# Questions about a minibinder for LlaJI restriction endonuclease

The target is the bacterial LlaJI restriction endonuclease, possibly just one domain of it.

Target sequence: MIFLAIKKSYKSRLFDNLDFVIKNLKKIKNDYFKDHEKYLIQGLIDYLSWKSSNSNNVKLLTLKFEDYWEKMIEVYLNKNFENYIDDKIIWGDNPGFKFYKPDKLYVENNIAEKLENEMYRCFKVEFDHYCKVKDKIYIFDSKYFGNYDIGLNYKQLFYEYFLRQKYNKAIIVNGLLIPTNKKYSTKIHIDRTDLDGVKIIEHYINLEDVMDCAFDNRKLLKFN

Starting binder: MTRRERERAARRKARLYAQADAVVDEFFAQHARGEHPTRDTLRRLFLVVFLFVQYFYEVARLSQ

Predicted structure:
């Protein structure tokens, strides 16, 4: 009796009816949704199809959902980023900030000598969300799993120094964008005078607000 | 995973299943009436899926 209670499996009507739900979503996707809505419905189809097929491509699935968060938050920034004051994003009507993902930069490692049969190594500079306005450069990295895996972000730290060298007169605004079920809040990720005054802020942004914007709610309808 | 971590993961899974059932019941009711799912139903379905992917990530991380 105790073993039955402890081992009781929680089935879901969603997972018991995957093929039906997938078929309906595919039909609806074609019918009256904007491009970003179609993209998000495709994300539903991808997950449910992965679950239905018993695939073990968890790595591929997580990459897709990191991409979905990045794209949804890009739409959200371009609609609602009003200003940046005292290490906080001021949310409201965006007055003209344009956040985008620049093309990747591949920079060769500085290898003084080539070893036989070794390939050159490159490092990649890839910003998730970039905006340059006057003397300020905004770089934000979208962190879909940030609620569960907050470690030091060496990548954004390096990108700060990379930009400082390239644009020595610019003020760099550097941050992580993390989904939360709570109201907007911030935490310091890095703020150290002994790292040349580098400051990186964690921005916890309400997931439902981001999804409302992405799924063509009233905020998104104002978008054009 | 520790015992505390397994218990926390199980409670989260149960909450996600309940949330998924609520949304899919709306989806089925709309279909039964010959209607397309509303944007709100689709948004809530995506939210549940989004949270399930985070759940699978958390469980995998804790099992290392």
């Amino acid at each position: 009796m105790i073993f039955l209670a402890i081992k009781k499996s929680y089935k879901s009507r969603l997972f018991d009816n995957l093929d039906f739900v997938i078929k309906n979503l595919k039909k609806i996707k074609n019918d009256y949704f904007k491009d970003h809505e179609k993209y998000l419905i495709q994300g539903l189809i991808d997950y449910l199809s992965w679950k239905s097929s018993n695939s073990n491509n968890v790595k591929l699935l997580t990459l897709k959902f990191e991409d979905y968060w990045e794209k949804m938050i890009e739409v959200y920034l371009n609609k609602n980023f009003e200003n940046y004051i005292d290490d906080k994003i001021i949310w409201g009507d965006n007055p003209g900030f344009k956040f985008y993902k620049p093309d990747k930069l591949y920079v060769e490692n500085n290898i003084a000598e080539k070893l036989e049969n070794e390939m050159y190594r490159c490092f990649k500079v890839e910003f998730d969300h970039y905006c340059k306005v006057k003397d300020k450069i905004y770089i934000f990295d979208s962190k879909y799993f940030g609620n569960y895996d907050i470690g030091l972000n060496y990548k954004q730290l390096f990108y700060e120094y990379f930009l400082r060298q390239k644009y020595n007169k610019a003020i760099i605004v550097n941050g992580l964008l993390i989904p939360t079920n709570k109201k907007y809040s911030t935490k310091i990720h890095i703020d150290r005078t002994d790292l040349d005054g580098v400051k990186i802020i964690e921005h916890y942004i309400n997931l439902e607000d981001v999804m409302d914007c992405a799924f063509d709610n009233r905020k998104l309808l104002k978008f054009n | 995973m520790t015992r505390r971590e397994r218990e926390r993961a199980a409670r989260r899974k149960a909450r996600l299943y309940a949330q998924a059932d609520a949304v899919v019941d709306e989806f089925f009711a709309q279909h039964a009436r010959g209607e397309h799912p509303t944007r709100d139903t689709l948004r809530r379905l995506f939210l549940v899926v989004f949270l399930f992917v985070q759940y699978f990530y958390e469980v995998a991380r804790l099992s290392q």

Nothing here is measured: every structure and every effect on binding is a prediction.

## The second helix and its partners

In the binder's second helix, Val49 touches target Leu44, Tyr47 and Phe65, and Tyr57 touches target Phe145 and Tyr148. For predicted binding, is the V49A, Y57S mutant an upgrade or a downgrade?

A large upgrade, and it becomes the parent for further mutations. Ala49 keeps Tyr47 and Phe65, while Ser57 keeps Phe145 and hydrogen-bonds to target Thr62. Smaller side chains may let the helix sit closer, though neither mutation can be credited alone.

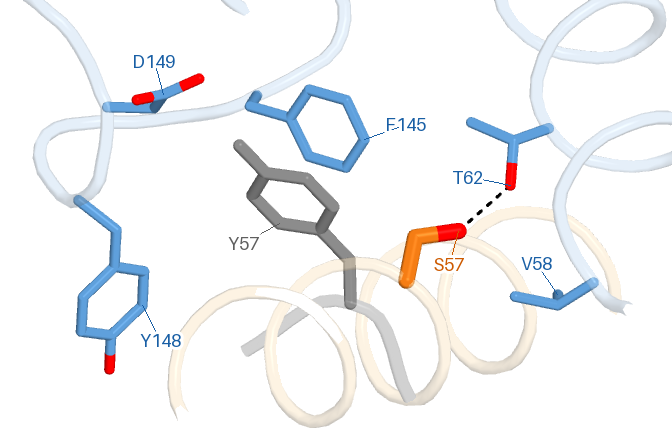
Y57S near target Thr62, Phe145 and Tyr148, with the old side chain gray, the new one orange and target residues blue. Dashes in these pictures mark polar contacts in a single prediction; a bond that most other predictions lack is treated as absent in the text.

Binder Ala14, in the first helix, has no steady contact, while Phe50 nestles among target Phe65, Trp69, Met72, Tyr144, Leu207 and Met211. Are A14V and F50Q predicted to let the binder engage more strongly?

No, far less strongly. The mutant has no reliable modelled placement. Polar glutamine probably suits this oily pocket poorly, though A14V may contribute.

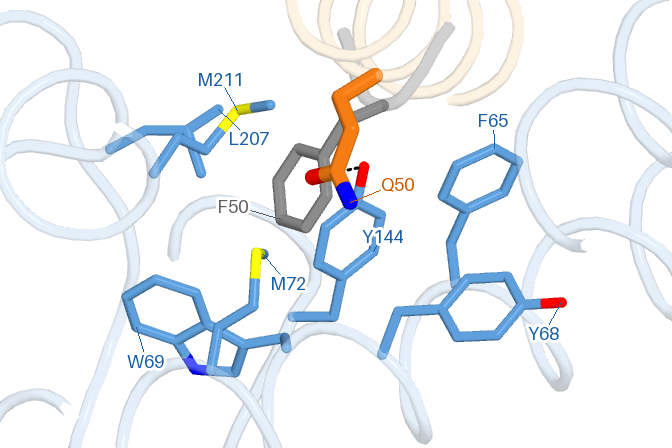
F50Q among target Phe65, Trp69, Met72 and Tyr144.

Binder Arg39, early in the second helix, forms a salt bridge with target Glu37. Does R39M, together with F50L in the pocket, compromise predicted binding?

Yes, severely. Met39 touches target Tyr32 and Glu37 but cannot pair charges, and Leu50 falls short of Trp69 and Met72. Either the missing charge or an underfilled pocket could be responsible.

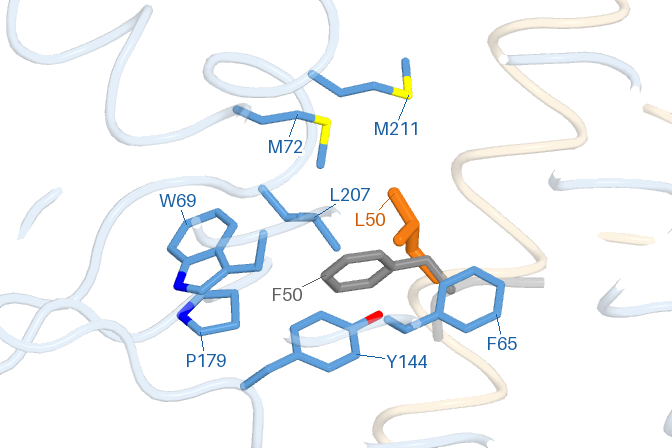
F50L with target Phe65, Trp69, Met72 and Leu207.

## The first helix and the loop

Binder Phe27 rests against target Val21 and Asn24, and Pro37, in the connecting loop, against target Ile28. Would the F27L, P37E mutant be expected to lose grip?

Yes, its predicted grip loosens. Neither new residue holds a steady contact, and the binder shifts on the target. The two rings may help anchor this end.

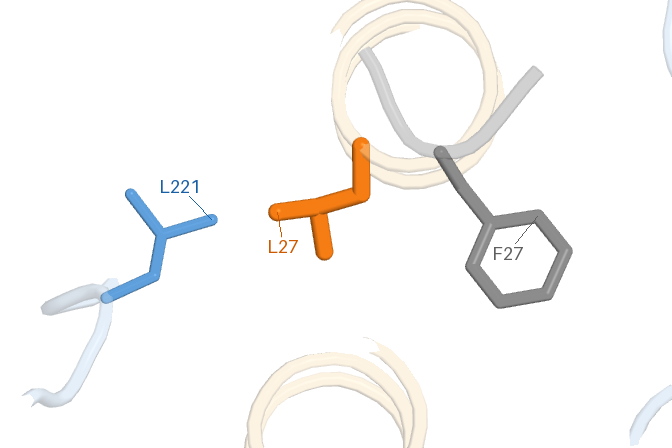
F27L near target Leu221, with the old binder laid onto the new pose.

## Around target Phe65 and the first helix

Besides filling its pocket, binder Phe50 makes a backbone hydrogen bond to target Tyr144. How does predicted affinity change with F50Y?

It falls sharply. Tyr50 touches the same residues, but that bond disappears, as does one from binder Gln54 to Tyr144's backbone. The added hydroxyl probably fits badly and nudges the helix.

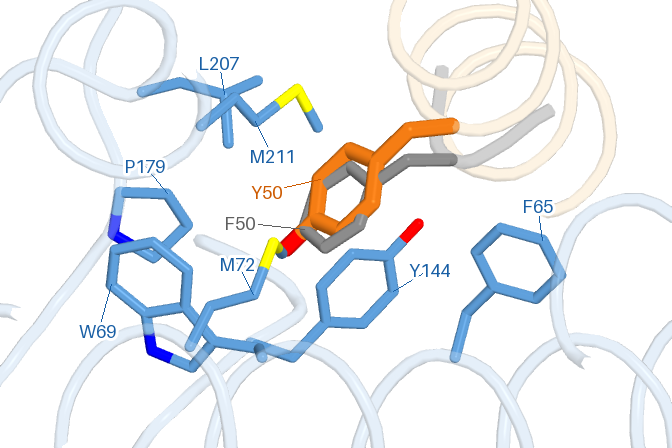
F50Y among target Trp69, Met72, Tyr144 and Met211.

Binder Val24 meets target Arg13 and Leu14, and Val53 meets target Tyr47, Leu61, Phe65 and Tyr144. Would V24H with V53L be a step backward?

Yes, predicted binding worsens greatly. His24 adds a hydrogen bond to target Asn17, but Leu53 loses Tyr144. Leucine may be too long here, although histidine could share the blame.

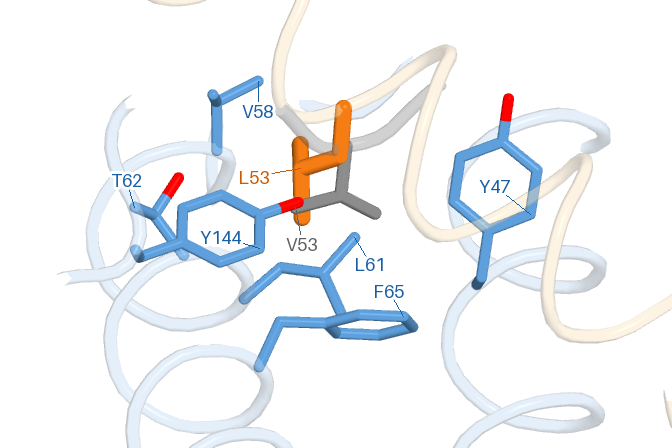
V53L beside target Tyr47, Leu61, Phe65 and Tyr144.

Binder Lys13 only grazes target Ser9, and Ala49 lies against target Tyr47 and Phe65. In the predictions, is the K13Q, A49V mutant an upgrade or a downgrade?

A large downgrade. Gln13 reaches target Tyr10 and Val49 regains target Leu44, so added contact need not help. Crowding by the restored valine is plausible, but unproven in this pair.

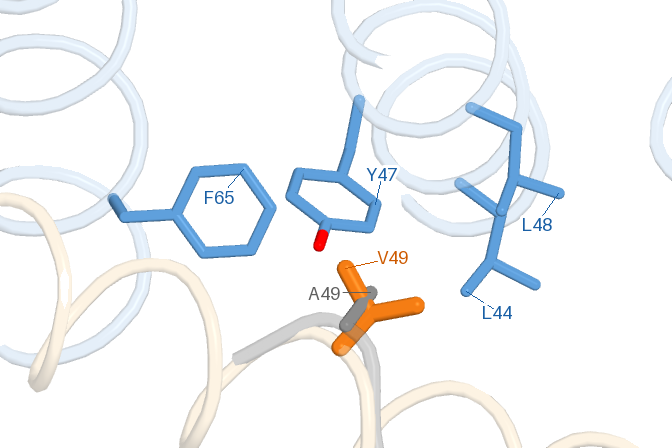
A49V facing target Leu44, Tyr47 and Phe65.

## The target's N-terminal region

Is K13Y alone, replacing that lightly engaged binder lysine, expected to make the binder engage more strongly?

Yes, more strongly, and this mutant is the new parent. Tyr13 lies against target Tyr10, and binder Phe56 gains target Phe3, Lys7 and Lys51. The benefit may come partly from that second-helix packing.

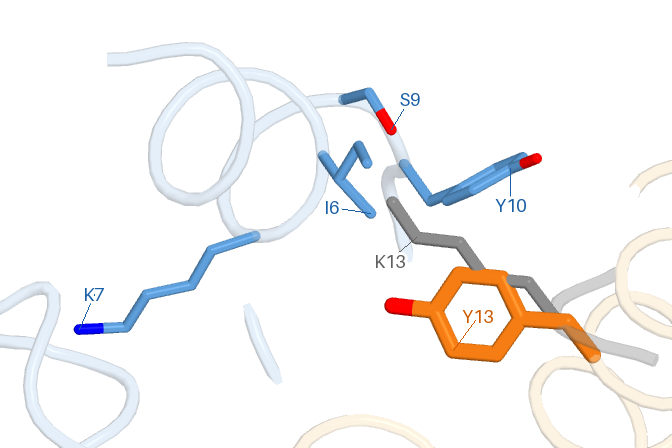
K13Y near target Ser9 and Tyr10.

Binder Tyr13 touches target Tyr10, while Tyr17, a turn along, spans target Tyr10, Lys11, Ser12 and Phe15. Do Y13R and Y17I compromise predicted binding?

No, they improve it, and both are carried forward. Arg13 keeps Tyr10, so that contact needs no ring. Ile17 retains only Ser12, and the contacts do not explain the gain.

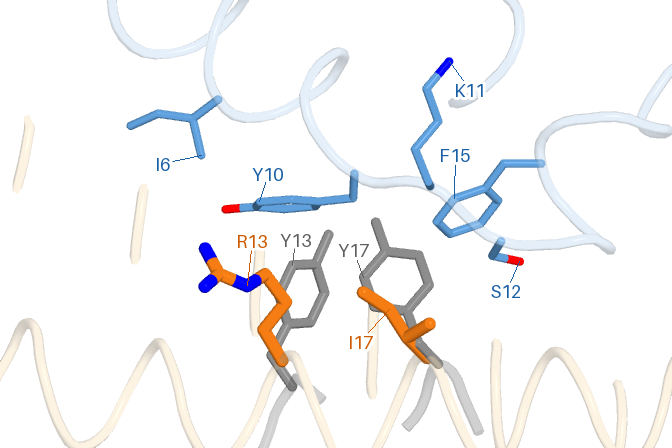
Y17I and Y13R near target Tyr10, Lys11, Ser12 and Phe15.

## The middle of the second helix

Binder Leu45 leans on target Leu44, and Leu47 on target Leu207, Glu208 and Met211. Would the L45K, L47M mutant be expected to lose grip?

Yes, its predicted grip loosens drastically, leaving no dependable pose. Burying lysine's charge beside Leu44 seems likelier to hurt than the milder methionine swap, but neither is tested alone.

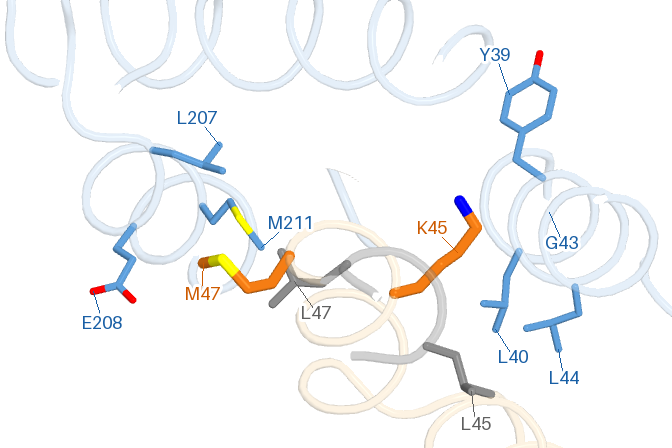
L47M and L45K near target Leu44, Leu207, Glu208 and Met211.

Binder Gln54 hydrogen-bonds to target Tyr144 through both backbone and side chain. What happens to predicted affinity with Q54A?

It holds steady, and the parent stays. Ala54 keeps the backbone bond and touches Tyr144 and target Phe145, suggesting the glutamine side chain is dispensable.

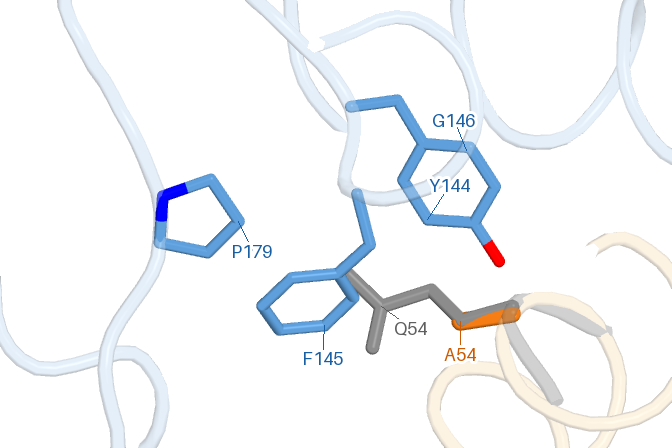
Q54A beside target Tyr144 and Phe145.

Would Q54A combined with V24Y, which replaces the binder valine against target Arg13 and Leu14, be a step backward?

No, for predicted binding it is more like standing still. Tyr24 also reaches target Asn17, Phe20 and Val21, while binder Phe28 loses Asn17. There seems to be room for a ring but little reward.

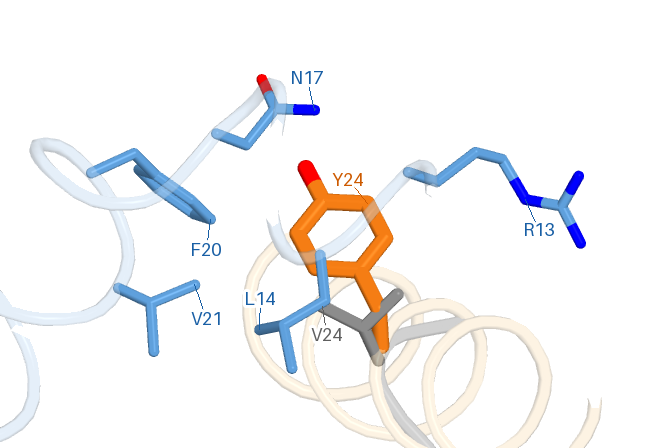
V24Y with target Arg13, Leu14, Asn17, Phe20 and Val21.

## The loop and the helix ends

Binder His36, in the loop, touches target Ile28, Tyr32 and Phe223, and Val59, late in the second helix, touches target Phe3 and Ile6. Is H36P with V59A a predicted upgrade or downgrade?

Neither; it is a sideways move. Pro36 keeps only Tyr32 and Ala59 only Phe3, so the lost contacts probably matter little.

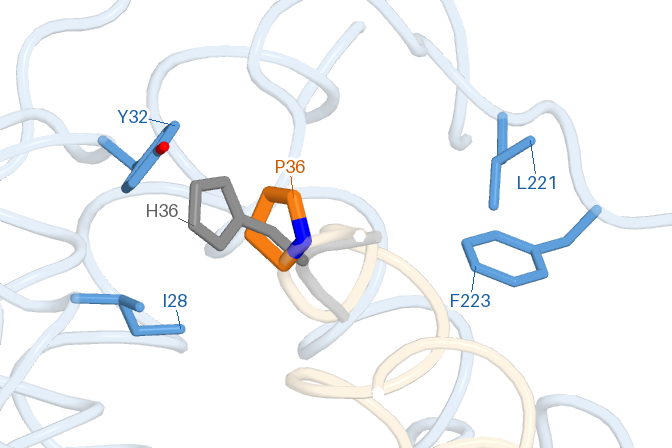
H36P near target Ile28, Tyr32 and Phe223.

Binder Gln54 bonds to target Tyr144, while Ser57 bonds to target Thr62 and touches Phe145. Are Q54P and S57R predicted to make the binder engage more strongly?

No, less strongly. Pro54 still touches Tyr144 and Arg57 meets target Val58, but all those hydrogen bonds vanish. Proline may distort the helix, or arginine may be too bulky.

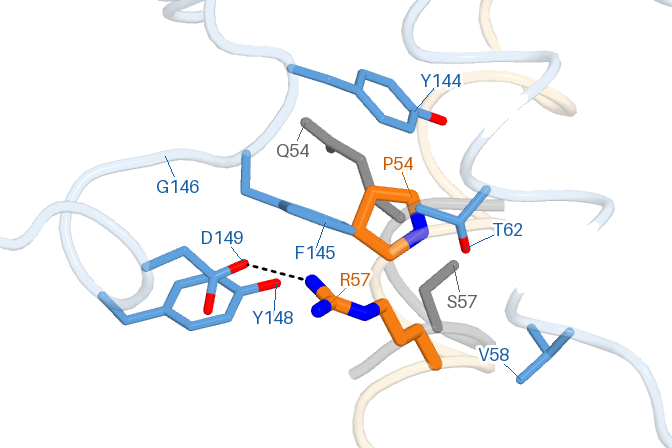
S57R and Q54P near target Val58, Thr62, Tyr144 and Phe145.

Binder Phe28, late in the first helix, contacts target Asn17 and Phe20. Does F28R compromise predicted binding?

No, it matches the parent. Arg28 touches the same pair, its long hydrocarbon stem perhaps standing in for the ring.

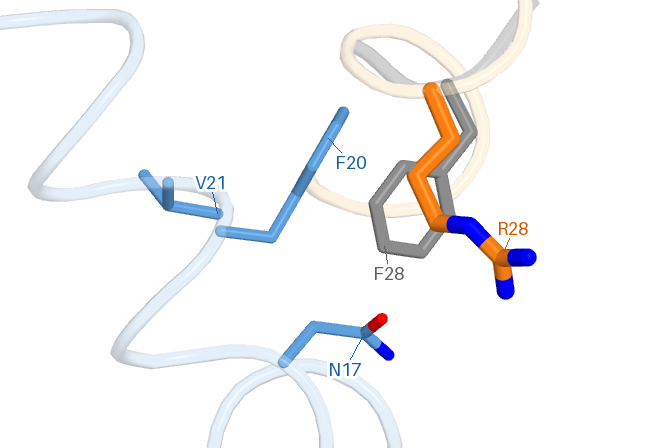
F28R beside target Asn17 and Phe20.

Binder Ala60, near the C-terminus, touches target Phe3. If A60E accompanies F28R, is the mutant expected to lose grip?

No, its predicted grip stays the same. Arg28 behaves as before, while Glu60 keeps Phe3 and adds target Val58 and a salt bridge to target Lys59. Water may blunt a charge pair at this edge.

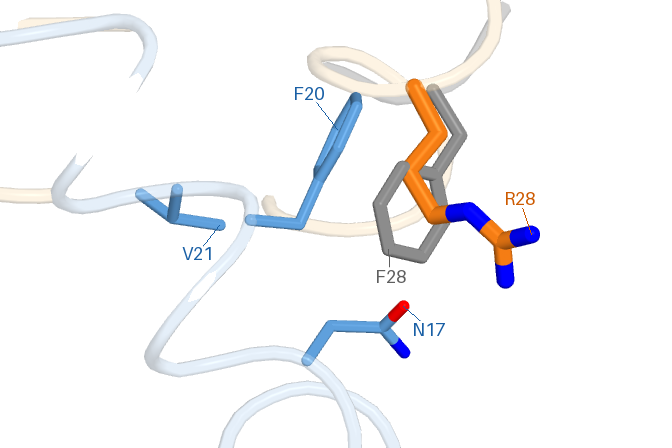
F28R with target Asn17, Phe20 and Val21.

## What the target wants

The best design carries K13R, Y17I, V49A and Y57S, and is predicted to bind far better than the start.

Final binder: MTRRERERAARRRARLIAQADAVVDEFFAQHARGEHPTRDTLRRLFLVAFLFVQYFSEVARLSQ

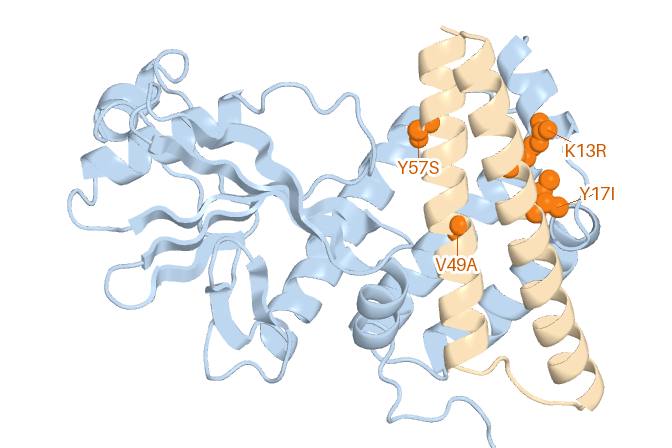
The final complex, with the target pale blue, the binder pale orange and side chains that differ from the start as orange spheres.

The predictions favor a hydrophobic second helix built around binder Phe50, which fills the pocket lined by target Phe65, Trp69 and Met72. Binder Phe46 packs extensively alongside it but is never varied. Small residues at 49 and 57 are favored as a pair, as are backbone hydrogen bonds from 50 and 54 to target Tyr144. On the first helix, tyrosine at 13 helps, and arginine there with isoleucine at 17 does better still.

The clearest thing to avoid is replacing Phe50, even with tyrosine. Evidence from paired mutations also argues for keeping binder Phe27, Pro37, Arg39, Leu45, Leu47 and Val53, and against proline at 54 or arginine at 57. Binder positions 28, 36, 59 and 60 look tolerant, as do tyrosine at 24 and alanine at 54, but none of these variants brings a predicted gain.